Editing a nanobody against a CGCGG family RiPP protein

The target is a CGCGG family rSAM-modified RiPP protein, or possibly one domain of it.

Target sequence: MSDTDTHDQTAEPITDEIHDNSWSANLEKPQYADDAELAVRDALVAIDHTTAGNHVNLVTHGDLGHPEEFLYDAIEREYGLDPEYVEQCGCGGHVTRVQVA

Starting nanobody: QVQLVESGGGLVQAGGSLRLSCAASRRTSDIRAMAWFRQAPGKEREFVAKIGLFNGITTYGDSVKGRFTISRDNAEYLVYLQMDSLKPEDTAVYYCAATRLYGPVRREEDYDYWGQGTQVTVSS

The site centres on two helical stretches of the target, V40 to H49 and A74 to Y79, bordered by loop residues such as P13 and I18 and by V100 on a strand. The nanobody meets it mainly through CDR2 and CDR3. Numbering runs sequentially along each chain, with no antibody scheme.

All structures and binding effects here are model predictions, so experiments could tell a different story. Each mutant is made from, and compared with, the best design so far, which I call the working design. Edits are always in the nanobody.

1. I57K changes a CDR2 isoleucine that rests against target Y79 and V100. It is expected to hurt badly. No reliable pose emerges, probably because a charged, flexible lysine is a poor partner for these hydrophobic side chains.

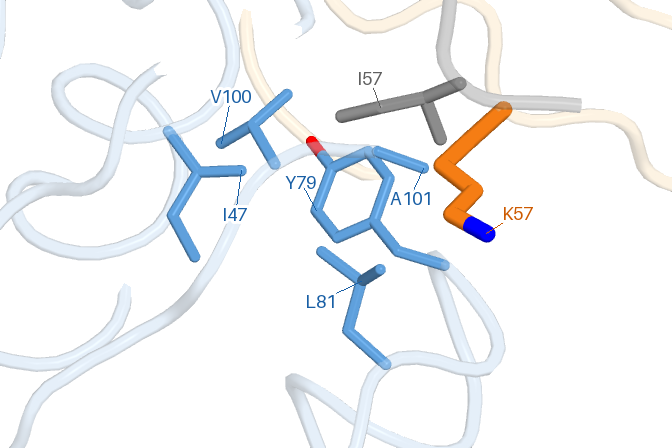
I57K near target I47, Y79 and V100, with the old side chain gray, the new one orange and target residues blue. Dashes in these pictures mark polar contacts in a single prediction; the description keeps to bonds found in a majority of the models.

2. Y102F/P104F edits CDR3, where the tyrosine touches target P13, V45 and H49 and the proline touches L44 and E78. Little change in binding is expected, so the working design stays. The pose shifts: F102 lies against target I18, D48 and H49, while F104 keeps the proline's partners. Nanobody I57 gains target I47, but nanobody R106 loses its hydrogen bond to the R77 backbone. These gains and losses may cancel.

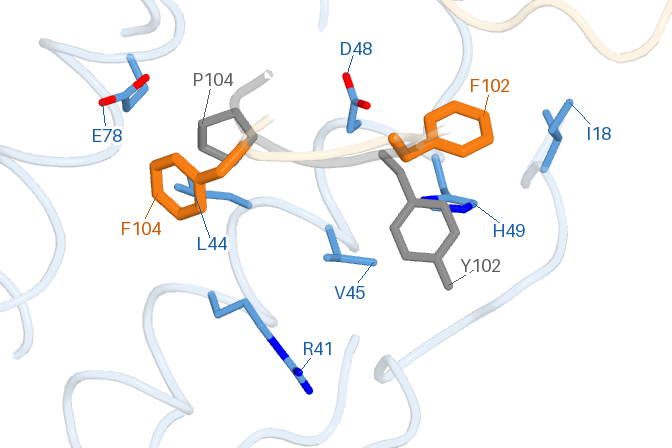
Y102F/P104F with target I18, L44, D48, H49 and E78.

3. Y102E/G103D replaces that tyrosine and a glycine that only grazes target D48 and Y79. The pair is expected to hurt severely, and the model cannot place the nanobody with confidence. Adding acids near target D48 plausibly causes repulsion, and the ring's packing is lost too.

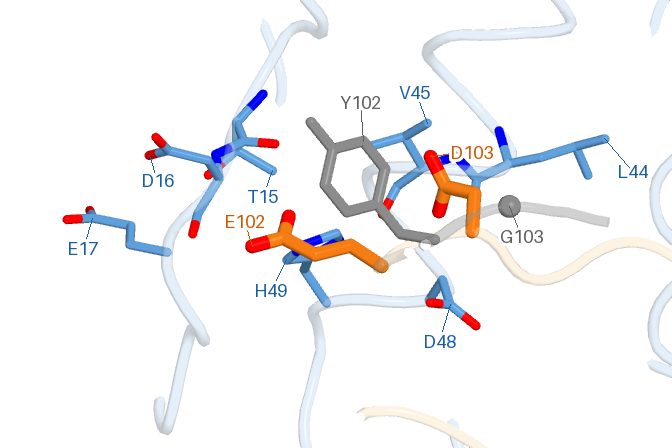
Y102E/G103D with target D16, E17, V45 and D48.

4. F54I/N55W alters CDR2. F54 leans on target I18 and shares a backbone hydrogen bond with A52, while N55 hydrogen-bonds to D48, including its backbone. The edits are expected neither to help nor to hurt, and are not kept. The nanobody docks differently, with I54 brushing target R77 and E78 and W55 lying across V40, R41, L44 and E78. The broad indole may make up for the lost contacts.

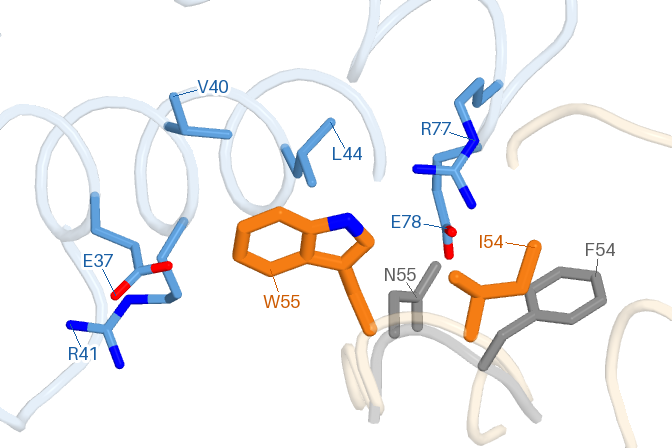
F54I/N55W with target V40, R41, L44, R77 and E78.

5. I57V removes one carbon from the side chain touching target Y79 and V100. Even this is expected to hurt a great deal, leaving no dependable pose. Valine is still hydrophobic, so the patch seems to need isoleucine's reach and shape as well.

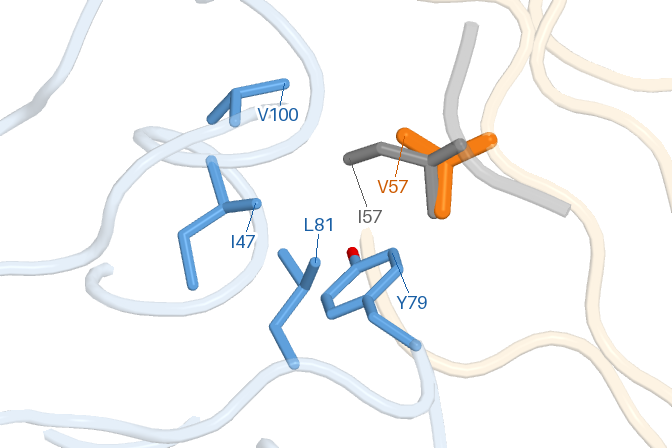
I57V with target I47, Y79, L81 and V100.

6. N55R/I57N replaces both the asparagine bonded to target D48 and the isoleucine on Y79 and V100. This mutant is expected to hurt, and its pose is uncertain. Losing isoleucine could explain that, given the earlier edits at 57, but the arginine's share is unknown.

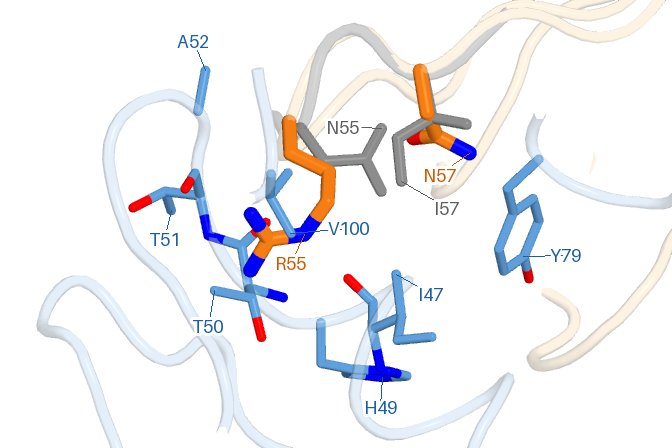
N55R/I57N with target I47, A52, Y79 and V100.

7. F54K swaps out the ring that sits on target I18. The edit is expected to hurt heavily, and no convincing complex forms. Although target D48 is nearby, a positive charge apparently cannot replace the ring's packing.

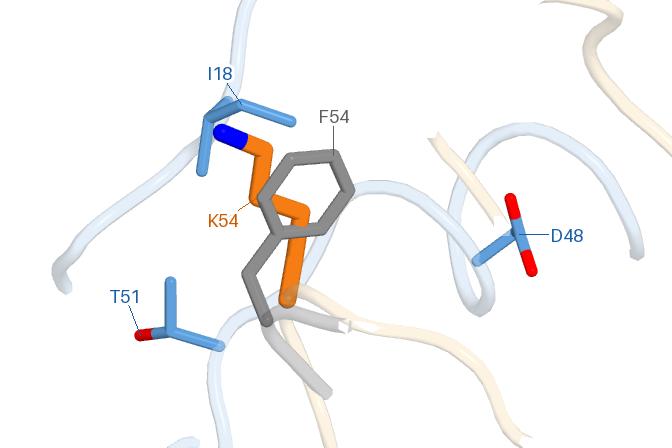
F54K with target I18, D48 and T51.

8. F54H/Y102K changes the ring on target I18 and the ring on P13, V45 and H49. Together they are expected to hurt greatly, with no settled pose. Both replacements are more polar and probably cover nonpolar surface less well, though either could dominate.

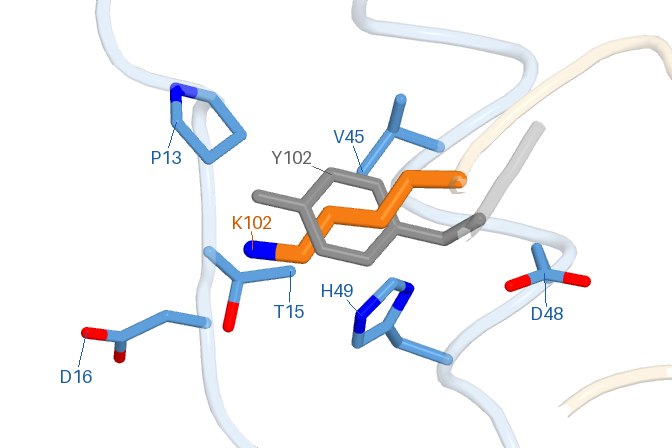
Y102K with target P13, V45, D48 and H49.

9. G103A/P104K edits the glycine skimming target D48 and Y79 and the proline against L44 and E78. Expect this to hurt badly. The model finds no firm placement. Glycine and proline have unusual backbone preferences, so the loop may lose its shape, or lysine may sit poorly against target L44.

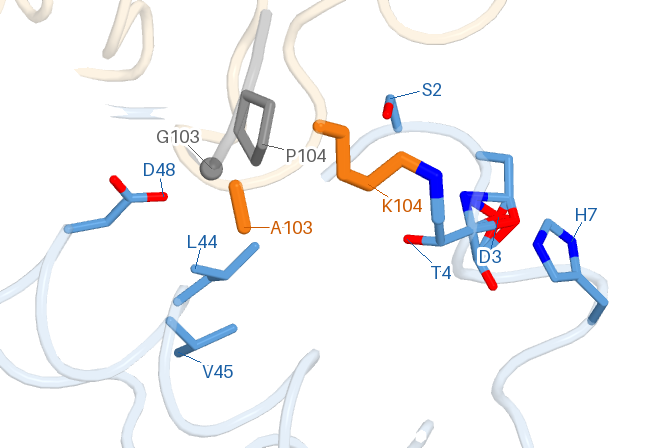
G103A/P104K with target L44, V45 and D48.

10. N55W/T59L replaces the asparagine bonded to target D48 and a threonine resting on Y79. Binding is expected to stay about level, and the working design is unchanged. In a different pose, W55 covers target V40, L44, A74 and E78 and makes a backbone hydrogen bond to E78, while L59 meets H49. As in mutant 4, tryptophan seems to draw CDR2 toward this helical surface without a net gain.

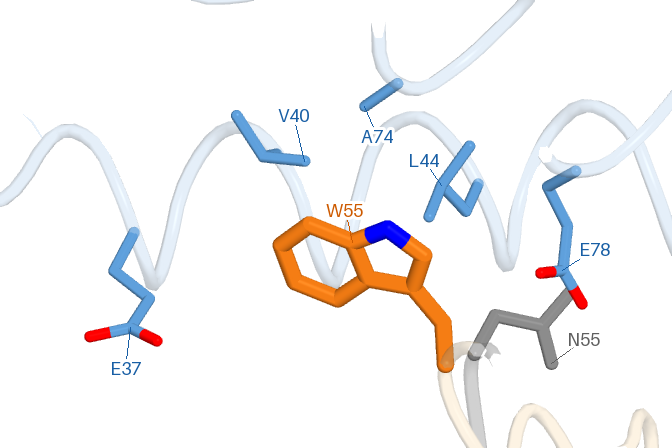
N55W with target V40, L44, A74 and E78.

11. R100L/R106Q removes two CDR3 arginines. Nanobody R100 has no lasting target contact, whereas R106 hydrogen-bonds to the target's R77 backbone and forms a salt bridge with E78. The pair is expected to help, and becomes the working design.

L100 still makes no regular contact, and Q106 keeps the backbone bond while lying against target R77 and E78. As the pose shifts, nanobody K50 gains a salt bridge and a hydrogen bond with target E78, and nanobody R32 pairs with D48. In exchange, N55 loses a hydrogen bond to target D48, Y102 leaves H49 and P104 leaves E78. The new charge pairing may be the benefit, but neither edit can be credited alone.

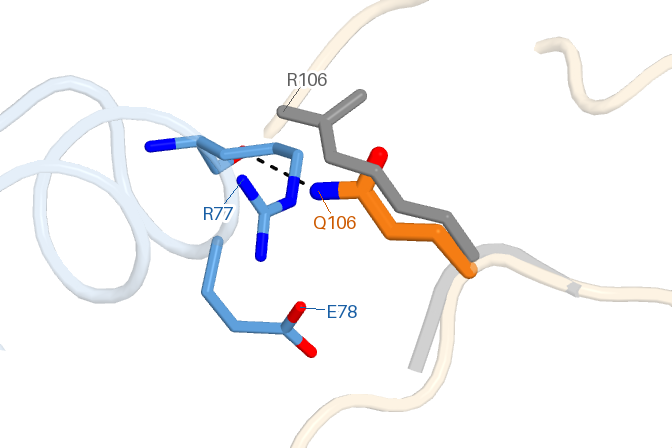
R106Q with target R77 and E78.

12. Y102S/V105L changes the tyrosine, now against target Q9, P13, R41 and V45 with a backbone bond to Q9, and a valine whose backbone bonds to target E78. This is expected to hurt sharply, and no trustworthy pose remains. Serine is probably too small to cover that surface, though the leucine may also disturb the loop.

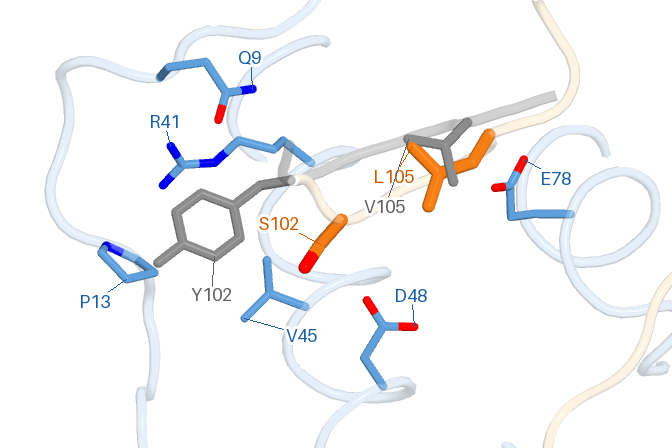
Y102S/V105L with target Q9, R41, V45 and E78.

13. N55W/Y102M replaces the same tyrosine along with N55, which now hydrogen-bonds to the backbone of target I47 and D48. The combination is expected to hurt. The nanobody docks another way, with W55 on target V40, L44, A74 and E78 and M102 on Y79 and G80. Presumably this arrangement does not repay the contacts it abandons.

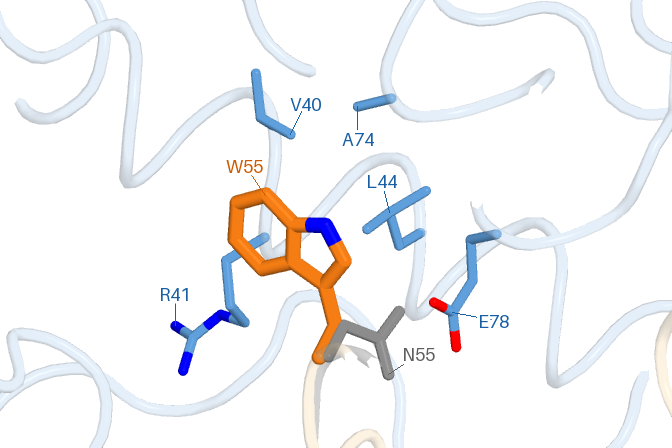
N55W with target V40, R41, L44, A74 and E78.

14. F54L/G103K edits the ring now lying on target I18, D48 and H49 and the glycine that lightly touches R41, L44 and E78. These edits are expected to hurt a lot, and the docking becomes unreliable. Leucine may cover too little, or lysine may crowd the helix near target R41.

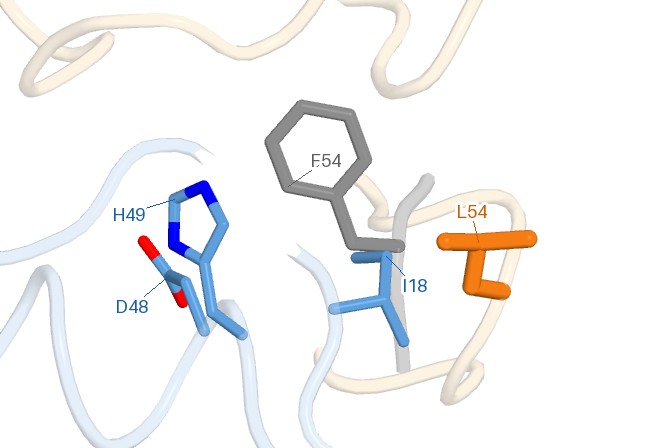
F54L with target I18, D48 and H49.

15. T58S/Y102L changes a threonine that hardly reaches target Y79 and the tyrosine on Q9, P13, R41 and V45. This is expected to help, and both edits join the working design. S58 has no consistent contact, while L102 keeps the backbone bond to target Q9 and the packing on R41 and V45. Nanobody T59 trades a hydrogen bond to the E78 backbone for packing on Y79, and F54 loses target I18. Leucine may fit the helix more neatly, but the contacts do not show which edit matters.

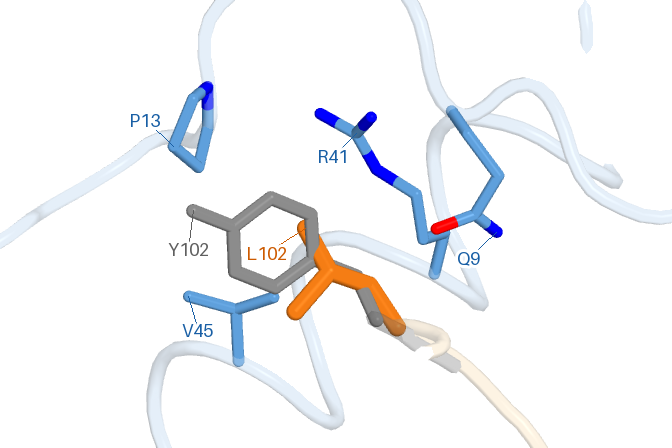
Y102L with target Q9, P13, R41 and V45.

16. N55D/T59H replaces the asparagine that bonds to the target's I47 backbone and leans on D48, plus the threonine on Y79. The mutant is expected to hurt substantially and has no well-defined pose. Aspartate lacks the amide hydrogen-bond donor and brings negative charge beside target D48, a likely problem, although histidine may contribute.

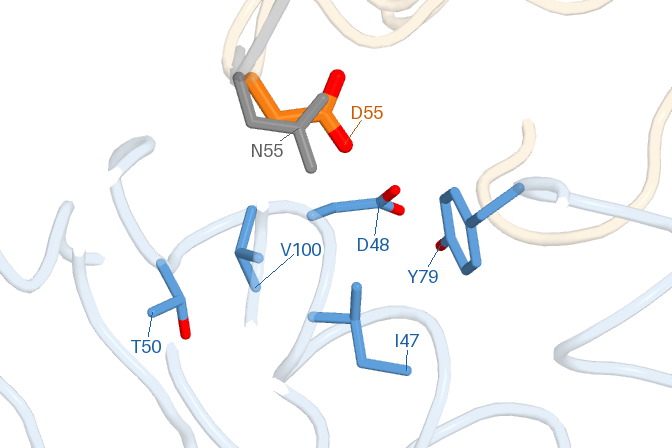
N55D with target I47, D48 and Y79.

17. R107S removes a CDR3 arginine with no persistent target contact. It is expected to help, and is carried forward. The serine makes no steady contact either. Elsewhere, nanobody R32 settles against target D48, F54 regains I18 and N55 reaches V100, while Q106 lets go of R77. The effect looks indirect, perhaps through loop shape, and the contacts leave its cause open.

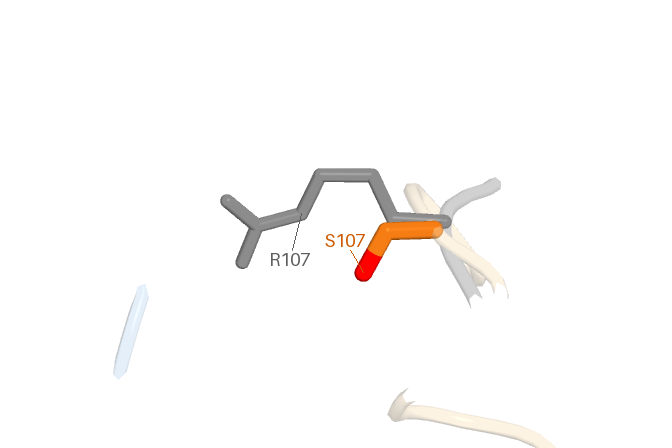
R107S, with no target residue close enough to be drawn.

18. I57T/D110P changes the isoleucine on target Y79 and V100 and a CDR3 aspartate that makes no regular contact. The result is expected to hurt severely, with no credible pose. A shorter, polar residue at 57 fits the earlier pattern, though proline could also distort CDR3.

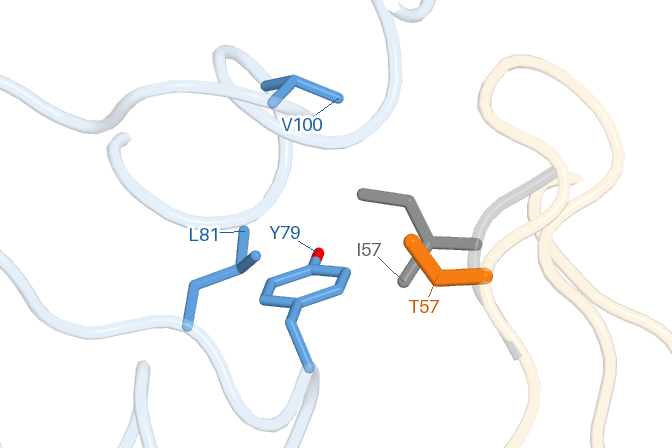
I57T with target Y79, L81 and V100.

The best design overall is mutant 17, carrying T58S/R100L/Y102L/R106Q/R107S. It is predicted to bind far better than the starting nanobody, with a confidently modelled interface.

Final sequence: QVQLVESGGGLVQAGGSLRLSCAASRRTSDIRAMAWFRQAPGKEREFVAKIGLFNGISTYGDSVKGRFTISRDNAEYLVYLQMDSLKPEDTAVYYCAATLLLGPVQSEEDYDYWGQGTQVTVSS

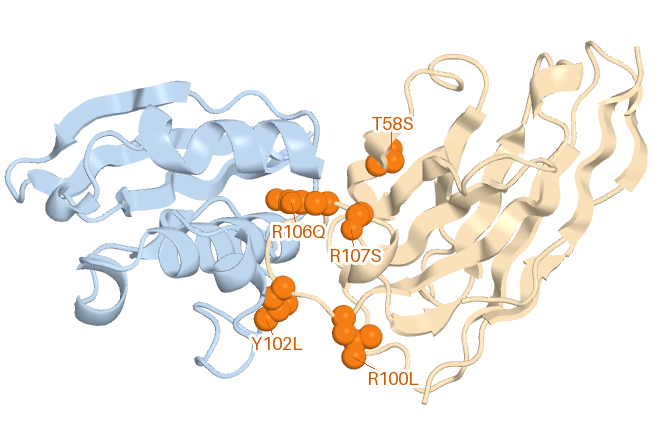
The whole final complex, with the target pale blue, the nanobody pale orange and side chains that differ from the start as orange spheres.

The predictions favor a binder that covers this target's nonpolar patches and pairs with its acids. In CDR2, that means isoleucine at 57 against target Y79 and V100, phenylalanine at 54 on I18, D48 and H49, and threonine at 59 on Y79. Asparagine at 55 supplies a hydrogen bond to the target's I47 backbone. Nanobody R32 forms salt bridges with target D48 and E78, and nanobody K50 with E78, although neither position was varied.

In CDR3, the predictions favor a sizeable hydrophobic residue at 102, with leucine on target R41 and V45 in the best design. Glycine stays at 103, proline at 104 lies against target V40 and L44, and the backbone of V105 bonds to E78. Neutral residues do well in place of the arginines at 100, 106 and 107, though only R107S was tested alone.

The clearest things to avoid are shortening or charging position 57 and putting lysine at 54. Paired edits also argue against acids near target D48, charged or tiny residues at 102, and replacing G103. Tryptophan at 55 comes with a different pose each time and no predicted gain.